A minibinder against a Nonlabens STAS domain

A tyrosine on a helix of the target, a STAS domain-containing protein from Nonlabens, sat at the heart of this site, with an exposed strand edge nearby. The starting design, a 79-residue minibinder, paired its fourth strand with that edge and laid its helix against the tyrosine. Every structure and binding outcome here was computed, and nothing was measured.

The target sequence was MALEIKNIEGVICIKGEVTTNRLTELKNYFTAALKFENRLVVNVCQVGHGQASLLFLLQQIKDSLSIDRSLIFFGSPDRNVKQLLKEINSPANYYQAA

The starting binder was VEREEVANERIRLPDGRTIRVVAVRVRRRGRTILTTEAVVEDPDGDPLQFFILVRGVRSDREVRRAIERILSLALAAVQ

Folding the sequences together gives this model.
């Protein structure tokens, strides 16, 4: 199945399934995209398999960013992804806050 | 609604894959958007598709920059 990365006015929508090889490609993509834009907004609602791995990658990239850059990401994860995110992130974590 | 294809290029990578880049300018009621698409075609695997939409792209220089951007992103992803 093809993996689609759609950027509409700085909002990036990822669609498809995220295998291990795709996760590496997405990491390289986001790293490069942050060289063109100070702010990325990533919507992972249309990711099927591998959404949790992608959310974890996005958090790792966000944590490594300099002060003048931002990465905002969000989705409508099913209950398993929501449960996982609660366990990884403390109560002060806000996905949709800028 | 007016649509104009402003680029359609194919670039062969050293590993045998290709990147196809297509850019389309869309004009309606005085507003202009540019859509760019890059597809990494792999004869042995699934494609990787990129789409970027940019509003207000009116000059050939801006079109060229948008094409260079999506190509750079596709190249970075597959390295």

Each candidate made replacements in the binder and was compared with the incumbent, the best design up to that point.

The first candidate was F50M/I52V/R69K. On the binder's pairing strand, Phe50 lay against target Ile5 and Tyr29, and Ile52 against target Asn7. On its helix, Arg69 touched target Phe36 and formed a salt bridge with target Glu37. The prediction was a far worse binder. No reliable pose emerged, so the loss could not be traced to any one of these fairly conservative replacements.

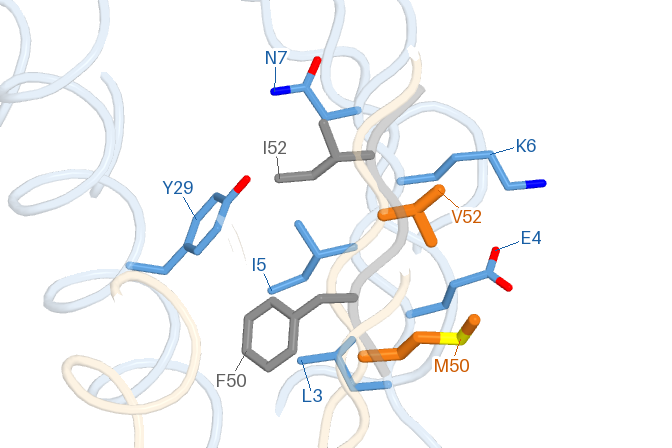
F50M and I52V laid onto the earlier design's pose near target Ile5, Asn7 and Tyr29, with old side chains gray, new ones orange and target residues blue. The close-ups each come from a single predicted structure, whose polar contacts are dashed; only those that persist from model to model count as bonds in the text.

E41R/F50I/I52R changed the same neighbors of target Ile5, Tyr29 and Asn7, along with binder Glu41, which had no lasting contact. Afterwards the binder was predicted to hold on far more loosely than the incumbent, and its placement was uncertain. Two added arginines may have been hard to accommodate, though nothing separated their effect from that of the isoleucine.

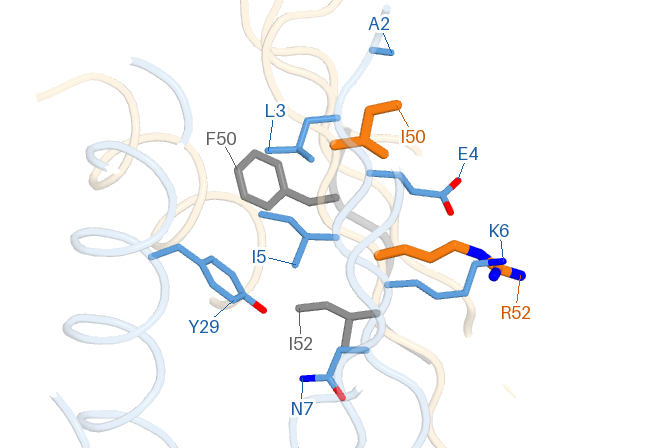
I52R and F50I laid onto the earlier design's pose beside target Ile5, Asn7 and Tyr29.

In G45R/F51G/I52H, the binder's loop residue Gly45 had no steady partner and Ile52 touched target Asn7. Binder Phe51 covered target Glu4 and Lys6 while hydrogen bonding, backbone to backbone, with target Ile5 and Asn7. With these replacements, predicted binding rose sharply, and the candidate became the incumbent. Gly51 kept the backbone bonds, His52 still met Asn7, and Arg45 grazed target Asn21. Perhaps a phenyl ring had been a poor match for two charged neighbors, or histidine suited the polar asparagine, but the contacts did not explain so large a gain.

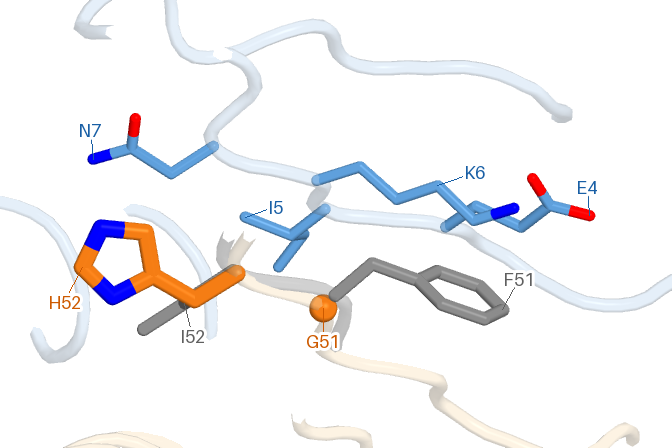
F51G and I52H alongside target Glu4, Ile5, Lys6 and Asn7.

Next came D46Q/R55I/A77M. Binder Asp46 hydrogen bonded to target Met1 and Arg22, and Arg55 formed a salt bridge with target Glu9. Ala77, on the binder's helix, rested on target Tyr29 with a backbone hydrogen bond to target Asn28. The binder's modelled grip was greatly loosened. Gln46 touched Met1 without the hydrogen bonds, Ile55 traded the salt bridge for a backbone bond, and Met77 reached target Glu25 as well as Tyr29. Binder Pro47 also lost its hold on target Ala2, Leu3 and Arg22, suggesting that this end of the strand pairing had frayed.

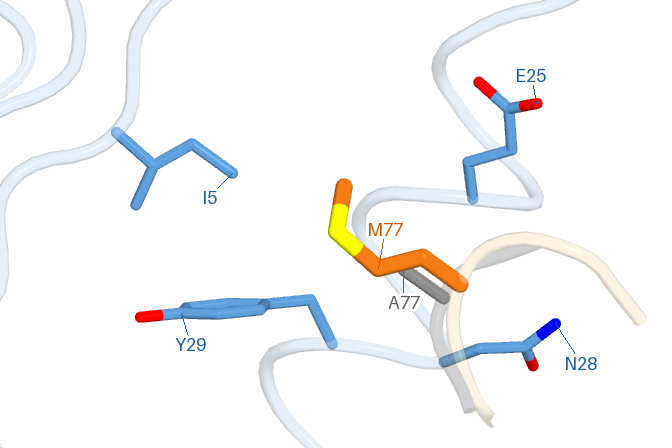
A77M among target Ile5, Glu25, Asn28 and Tyr29.

P47G/L48F/A77L replaced that same binder proline, the alanine on target Tyr29, and binder Leu48, which nestled among target Leu3, Arg22 and Glu25. Binding was predicted to weaken severely, and no trustworthy complex was obtained. Glycine may have freed a loop that proline held in shape, or the larger side chains may have crowded the interface.

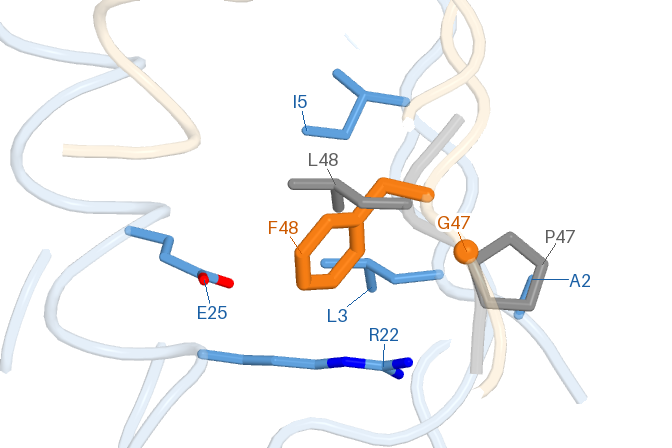
L48F and P47G near target Ala2, Leu3, Ile5, Arg22 and Glu25.

F50H/A76G/A77T altered binder Phe50 and Ala77, both against target Tyr29, and binder Ala76, which only brushed target Asn28 and Ala32. This variant was predicted to bind far worse and found no dependable pose. Histidine would bring polarity to a largely hydrophobic contact, and glycine and threonine both favor helices less than alanine does, so several causes were plausible.

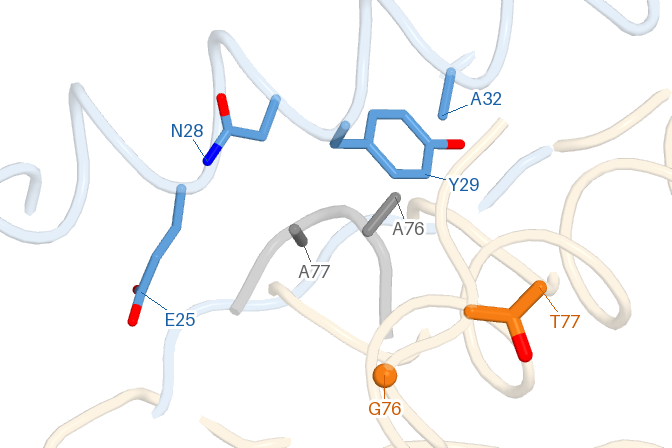
A77T and A76G laid onto the earlier design's pose near target Glu25, Asn28, Tyr29 and Ala32.

F50Q/R69L/A77E changed the same pair of binder residues on target Tyr29, together with Arg69, the partner of target Phe36 and Glu37. The result was a much poorer predicted binder, with no settled position on the target. Leucine could not preserve the salt bridge, and the polar glutamine and charged glutamate probably suited the tyrosine's ring poorly.

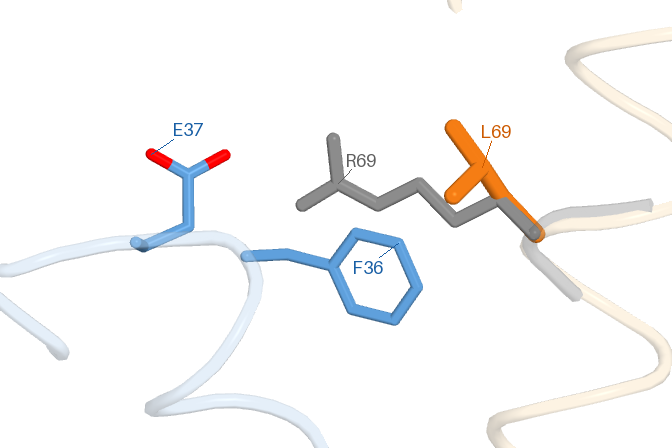
R69L laid onto the earlier design's pose beside target Phe36 and Glu37.

In R45Q/F50W/R55F, binder Arg45 had been skimming target Asn21, Phe50 touching target Ile5 and Tyr29, and Arg55 pairing with target Glu9. After these replacements the computed hold was far looser than the incumbent's. The pose was too uncertain to read, but tryptophan might have been too bulky, and phenylalanine offered Glu9 no complementary charge.

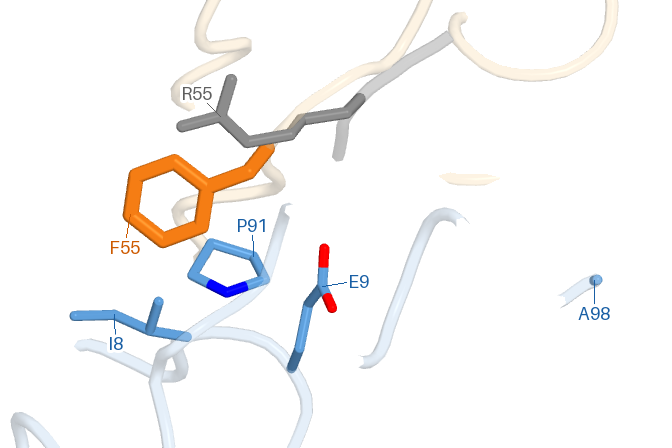
R55F with target Ile8, Glu9, Pro91 and Ala98.

Q49I/F50I/L53K lay entirely on the binder's pairing strand. Gln49 touched target Glu4 and made backbone bonds with target Leu3 and Ile5, Phe50 met target Ile5 and Tyr29, and Leu53 made a backbone bond with target Asn7. Predicted binding went up, and this became the incumbent. Ile49 added contact with target Ala2, Ile50 kept both partners, and Lys53 touched target Ile8 and extended the backbone pairing to target Glu9. Elsewhere, binder Glu37 gained a salt bridge with target Lys6, and binder Leu48 exchanged target Arg22 for Ile5.

Isoleucine's branched side chain favors strands, which may have steadied the pairing, although no single replacement could be credited. F50I had also been part of an earlier losing candidate, so its fate evidently depended on the residues around it.

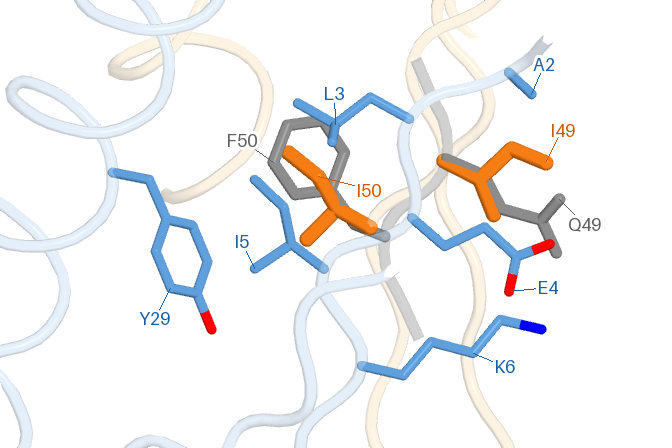
Q49I and F50I against target Ala2, Leu3, Glu4, Ile5, Lys6 and Tyr29.

L73I/A76F/A77R concerned the binder's helix. Leu73 sat among target Tyr29, Ala32, Ala33 and Phe36, Ala76 lightly touched target Asn28 and Ala32, and Ala77 lay on Tyr29. The predicted grip slackened greatly, and no credible pose remained. Two large side chains in place of alanines could have pushed the helices apart, and isoleucine may have fitted the leucine's niche badly.

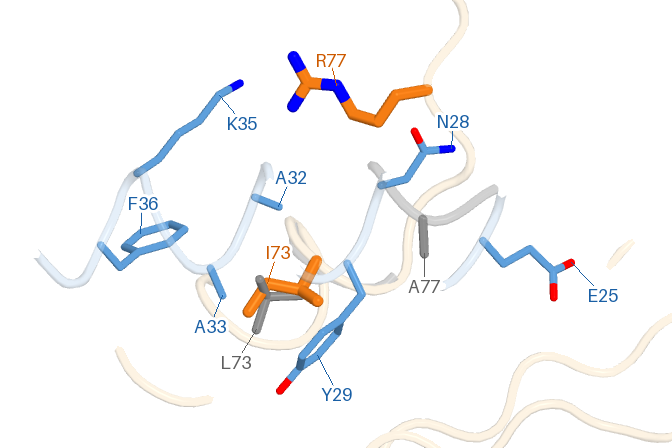
L73I and A77R facing target Glu25, Asn28, Tyr29, Ala32, Ala33 and Phe36.

In E5V/V54I/V78A, binder Glu5 and Val54 had no regular contact with the target, and Val78 just reached target Glu25. Binding was expected to stay about the same, so the incumbent stood. None of the new residues engaged the target steadily, and the glancing contact with Glu25 seemed dispensable.

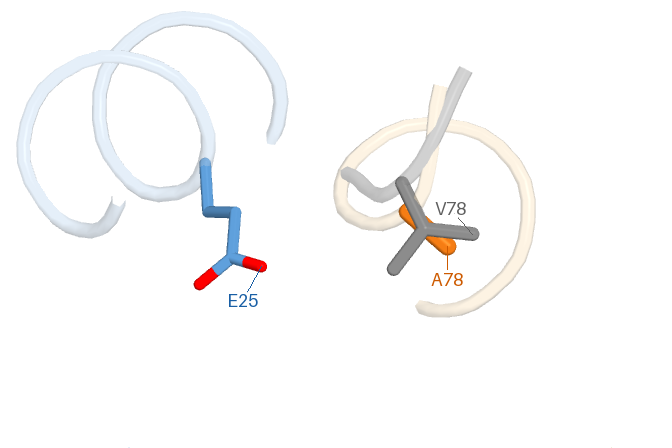
V78A near target Glu25.

I50T/G51K/A77Y replaced binder Ile50, against target Ile5 and Tyr29, Gly51, backbone-paired with target Ile5 and Asn7, and Ala77, also on Tyr29. The variant was predicted to bind much worse. Yet Thr50 hydrogen bonded to Ile5 and Tyr29, Lys51 kept the pairing, Tyr77 hydrogen bonded to target Glu25, and binder Arg17 formed a salt bridge with that glutamate.

Against those gains, position 50 no longer packed against Ile5, and the binder lost its salt bridge to target Lys6, its backbone bond to target Glu9 and Leu48's contact with Glu25. The new polar contacts apparently could not make up for a disturbed fit along the strand.

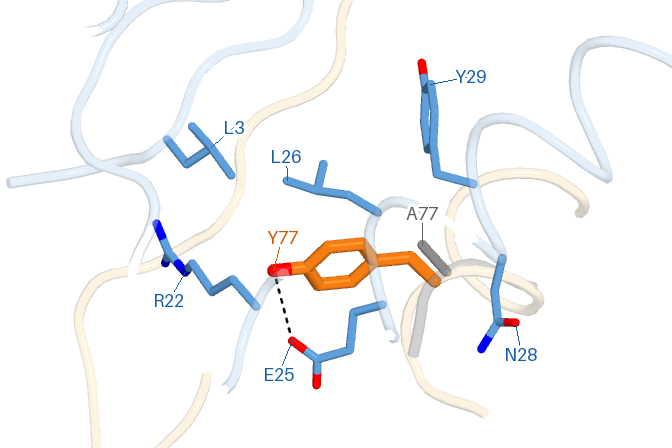
A77Y among target Arg22, Glu25, Leu26, Asn28 and Tyr29.

V21L/V24I/E37D changed two binder valines with no steady target contact, and binder Glu37, the salt-bridge partner of target Lys6. The prediction was essentially no change in binding, and the candidate was not kept. The shorter Asp37 scarcely reached Lys6, and binder Ile49 lost touch with target Ala2, which suggested that neither contact was essential.

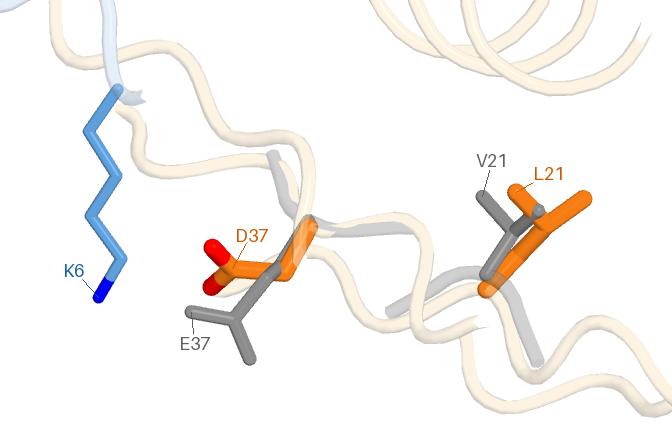
E37D and V21L, with target Lys6.

In I33T/R55K/S72A, binder Ile33 had no lasting partner, Arg55 paired with target Glu9, and Ser72 leaned on target Phe36. The modelled binder held on about as tightly as the incumbent, which stayed in place. Lys55 preserved the salt bridge, while Ala72 only grazed Phe36. Either positive side chain seemed to serve opposite Glu9.

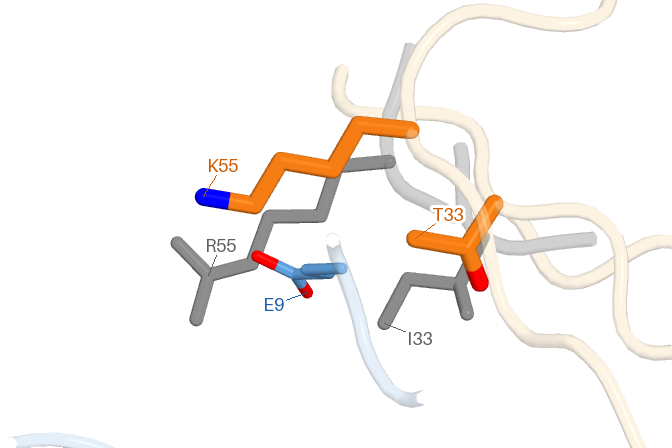
R55K and I33T, with target Glu9.

R45H/I49F/A77N followed. In the incumbent, binder Arg45 formed a salt bridge with target Glu25 while lying close to the like charge of target Arg22. Binder Ile49 touched target Ala2 and Glu4, and Ala77 touched target Tyr29. With these replacements, predicted binding fell steeply. His45 merely brushed target Asn21, Phe49 shifted from Ala2 toward target Lys6, and Asn77 left Tyr29 for Glu25. The Lys6 salt bridge and binder Ile50's contact with target Ile5 also disappeared, so weaker hydrophobic packing was a likely contributor.

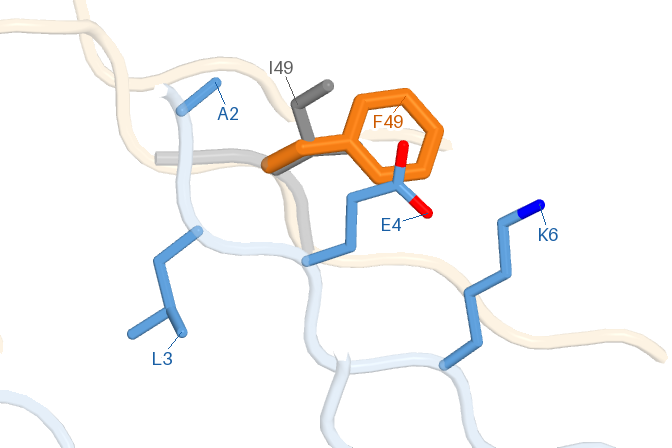
I49F beside target Ala2, Leu3, Glu4 and Lys6.

R45N/K53H/S72A replaced binder Arg45, near target Arg22 and Glu25, Ser72, on target Phe36, and Lys53, which touched target Ile8 and was backbone-paired with target Asn7 and Glu9. The computed grip was left much as it was, and the incumbent remained. Asn45 made no steady contact, His53 retained the lysine's contacts, and Ala72 met Phe36. Losing Arg45's attraction to Glu25 may have been offset by relief from its repulsion with Arg22.

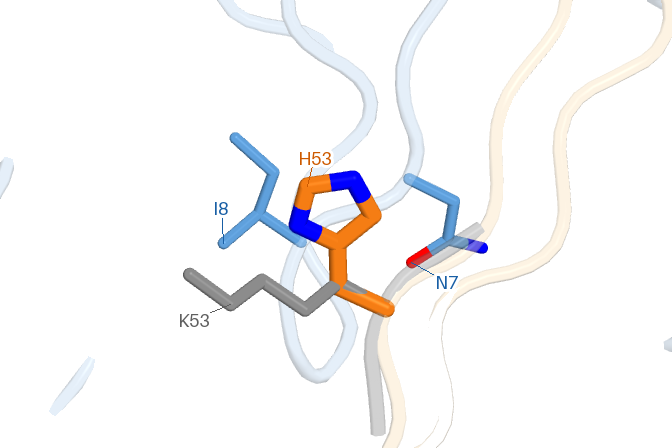
K53H beside target Asn7 and Ile8.

E37Y/G51P/H52F altered the binder's salt-bridge partner for target Lys6, the glycine paired with target Ile5 and Asn7, and the histidine against Asn7. Binding was predicted to weaken drastically, with no convincing pose. Proline was the natural suspect, since it lacks the amide hydrogen needed for strand pairing, but it was not tested alone.

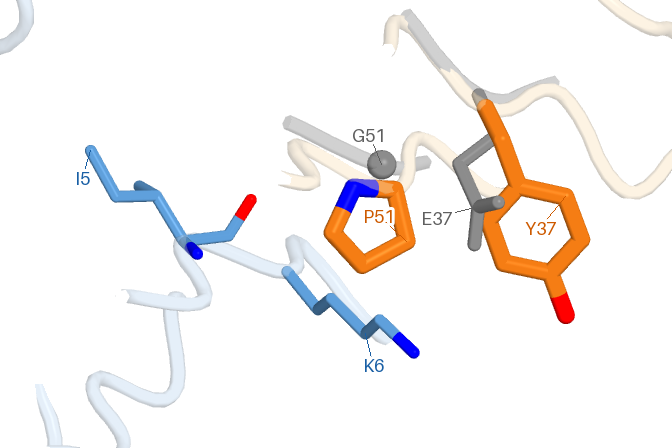
G51P and E37Y laid onto the earlier design's pose near target Ile5 and Lys6.

The best design overall therefore carried G45R/F51G/I52H and Q49I/F50I/L53K. It had a confidently modelled interface and was predicted to bind far better than the start.

Its sequence was VEREEVANERIRLPDGRTIRVVAVRVRRRGRTILTTEAVVEDPDRDPLIIGHKVRGVRSDREVRRAIERILSLALAAVQ

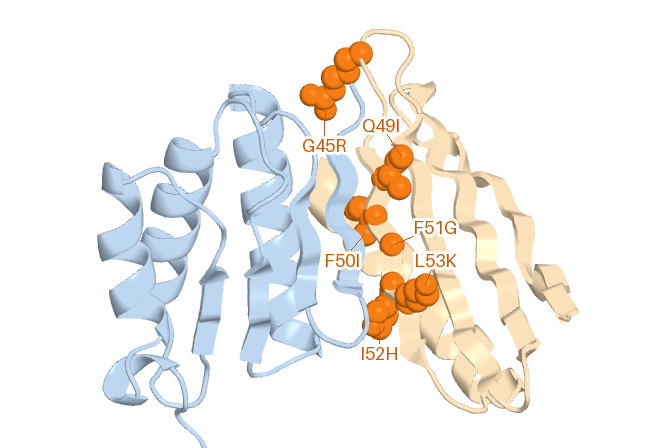
The whole final complex, with the target pale blue, the binder pale orange and side chains that differ from the start as orange spheres.

Above all, the predictions favored an unbroken binder strand paired with the target from Leu3 to Glu9, entered through binder Asp46, Pro47 and Leu48. Along it they favored isoleucine at 49, a compact hydrophobic side chain at 50 against target Ile5 and Tyr29, glycine at 51 and histidine at 52. Lysine or histidine served at 53, and a positive charge at 55 complemented target Glu9.

On the binder's helix, the favored arrangement kept Arg69 opposite target Glu37, serine or alanine at 72, Leu73 between target Tyr29 and Phe36, and a small alanine at 77. Every candidate that replaced Ala77 was predicted to bind far worse, although each carried other replacements too. With the same caveat, the predictions argued against polar or oversized residues at 50, proline within the pairing strand, and giving up hydrophobic fit around target Ile5 and Tyr29 for extra hydrogen bonds.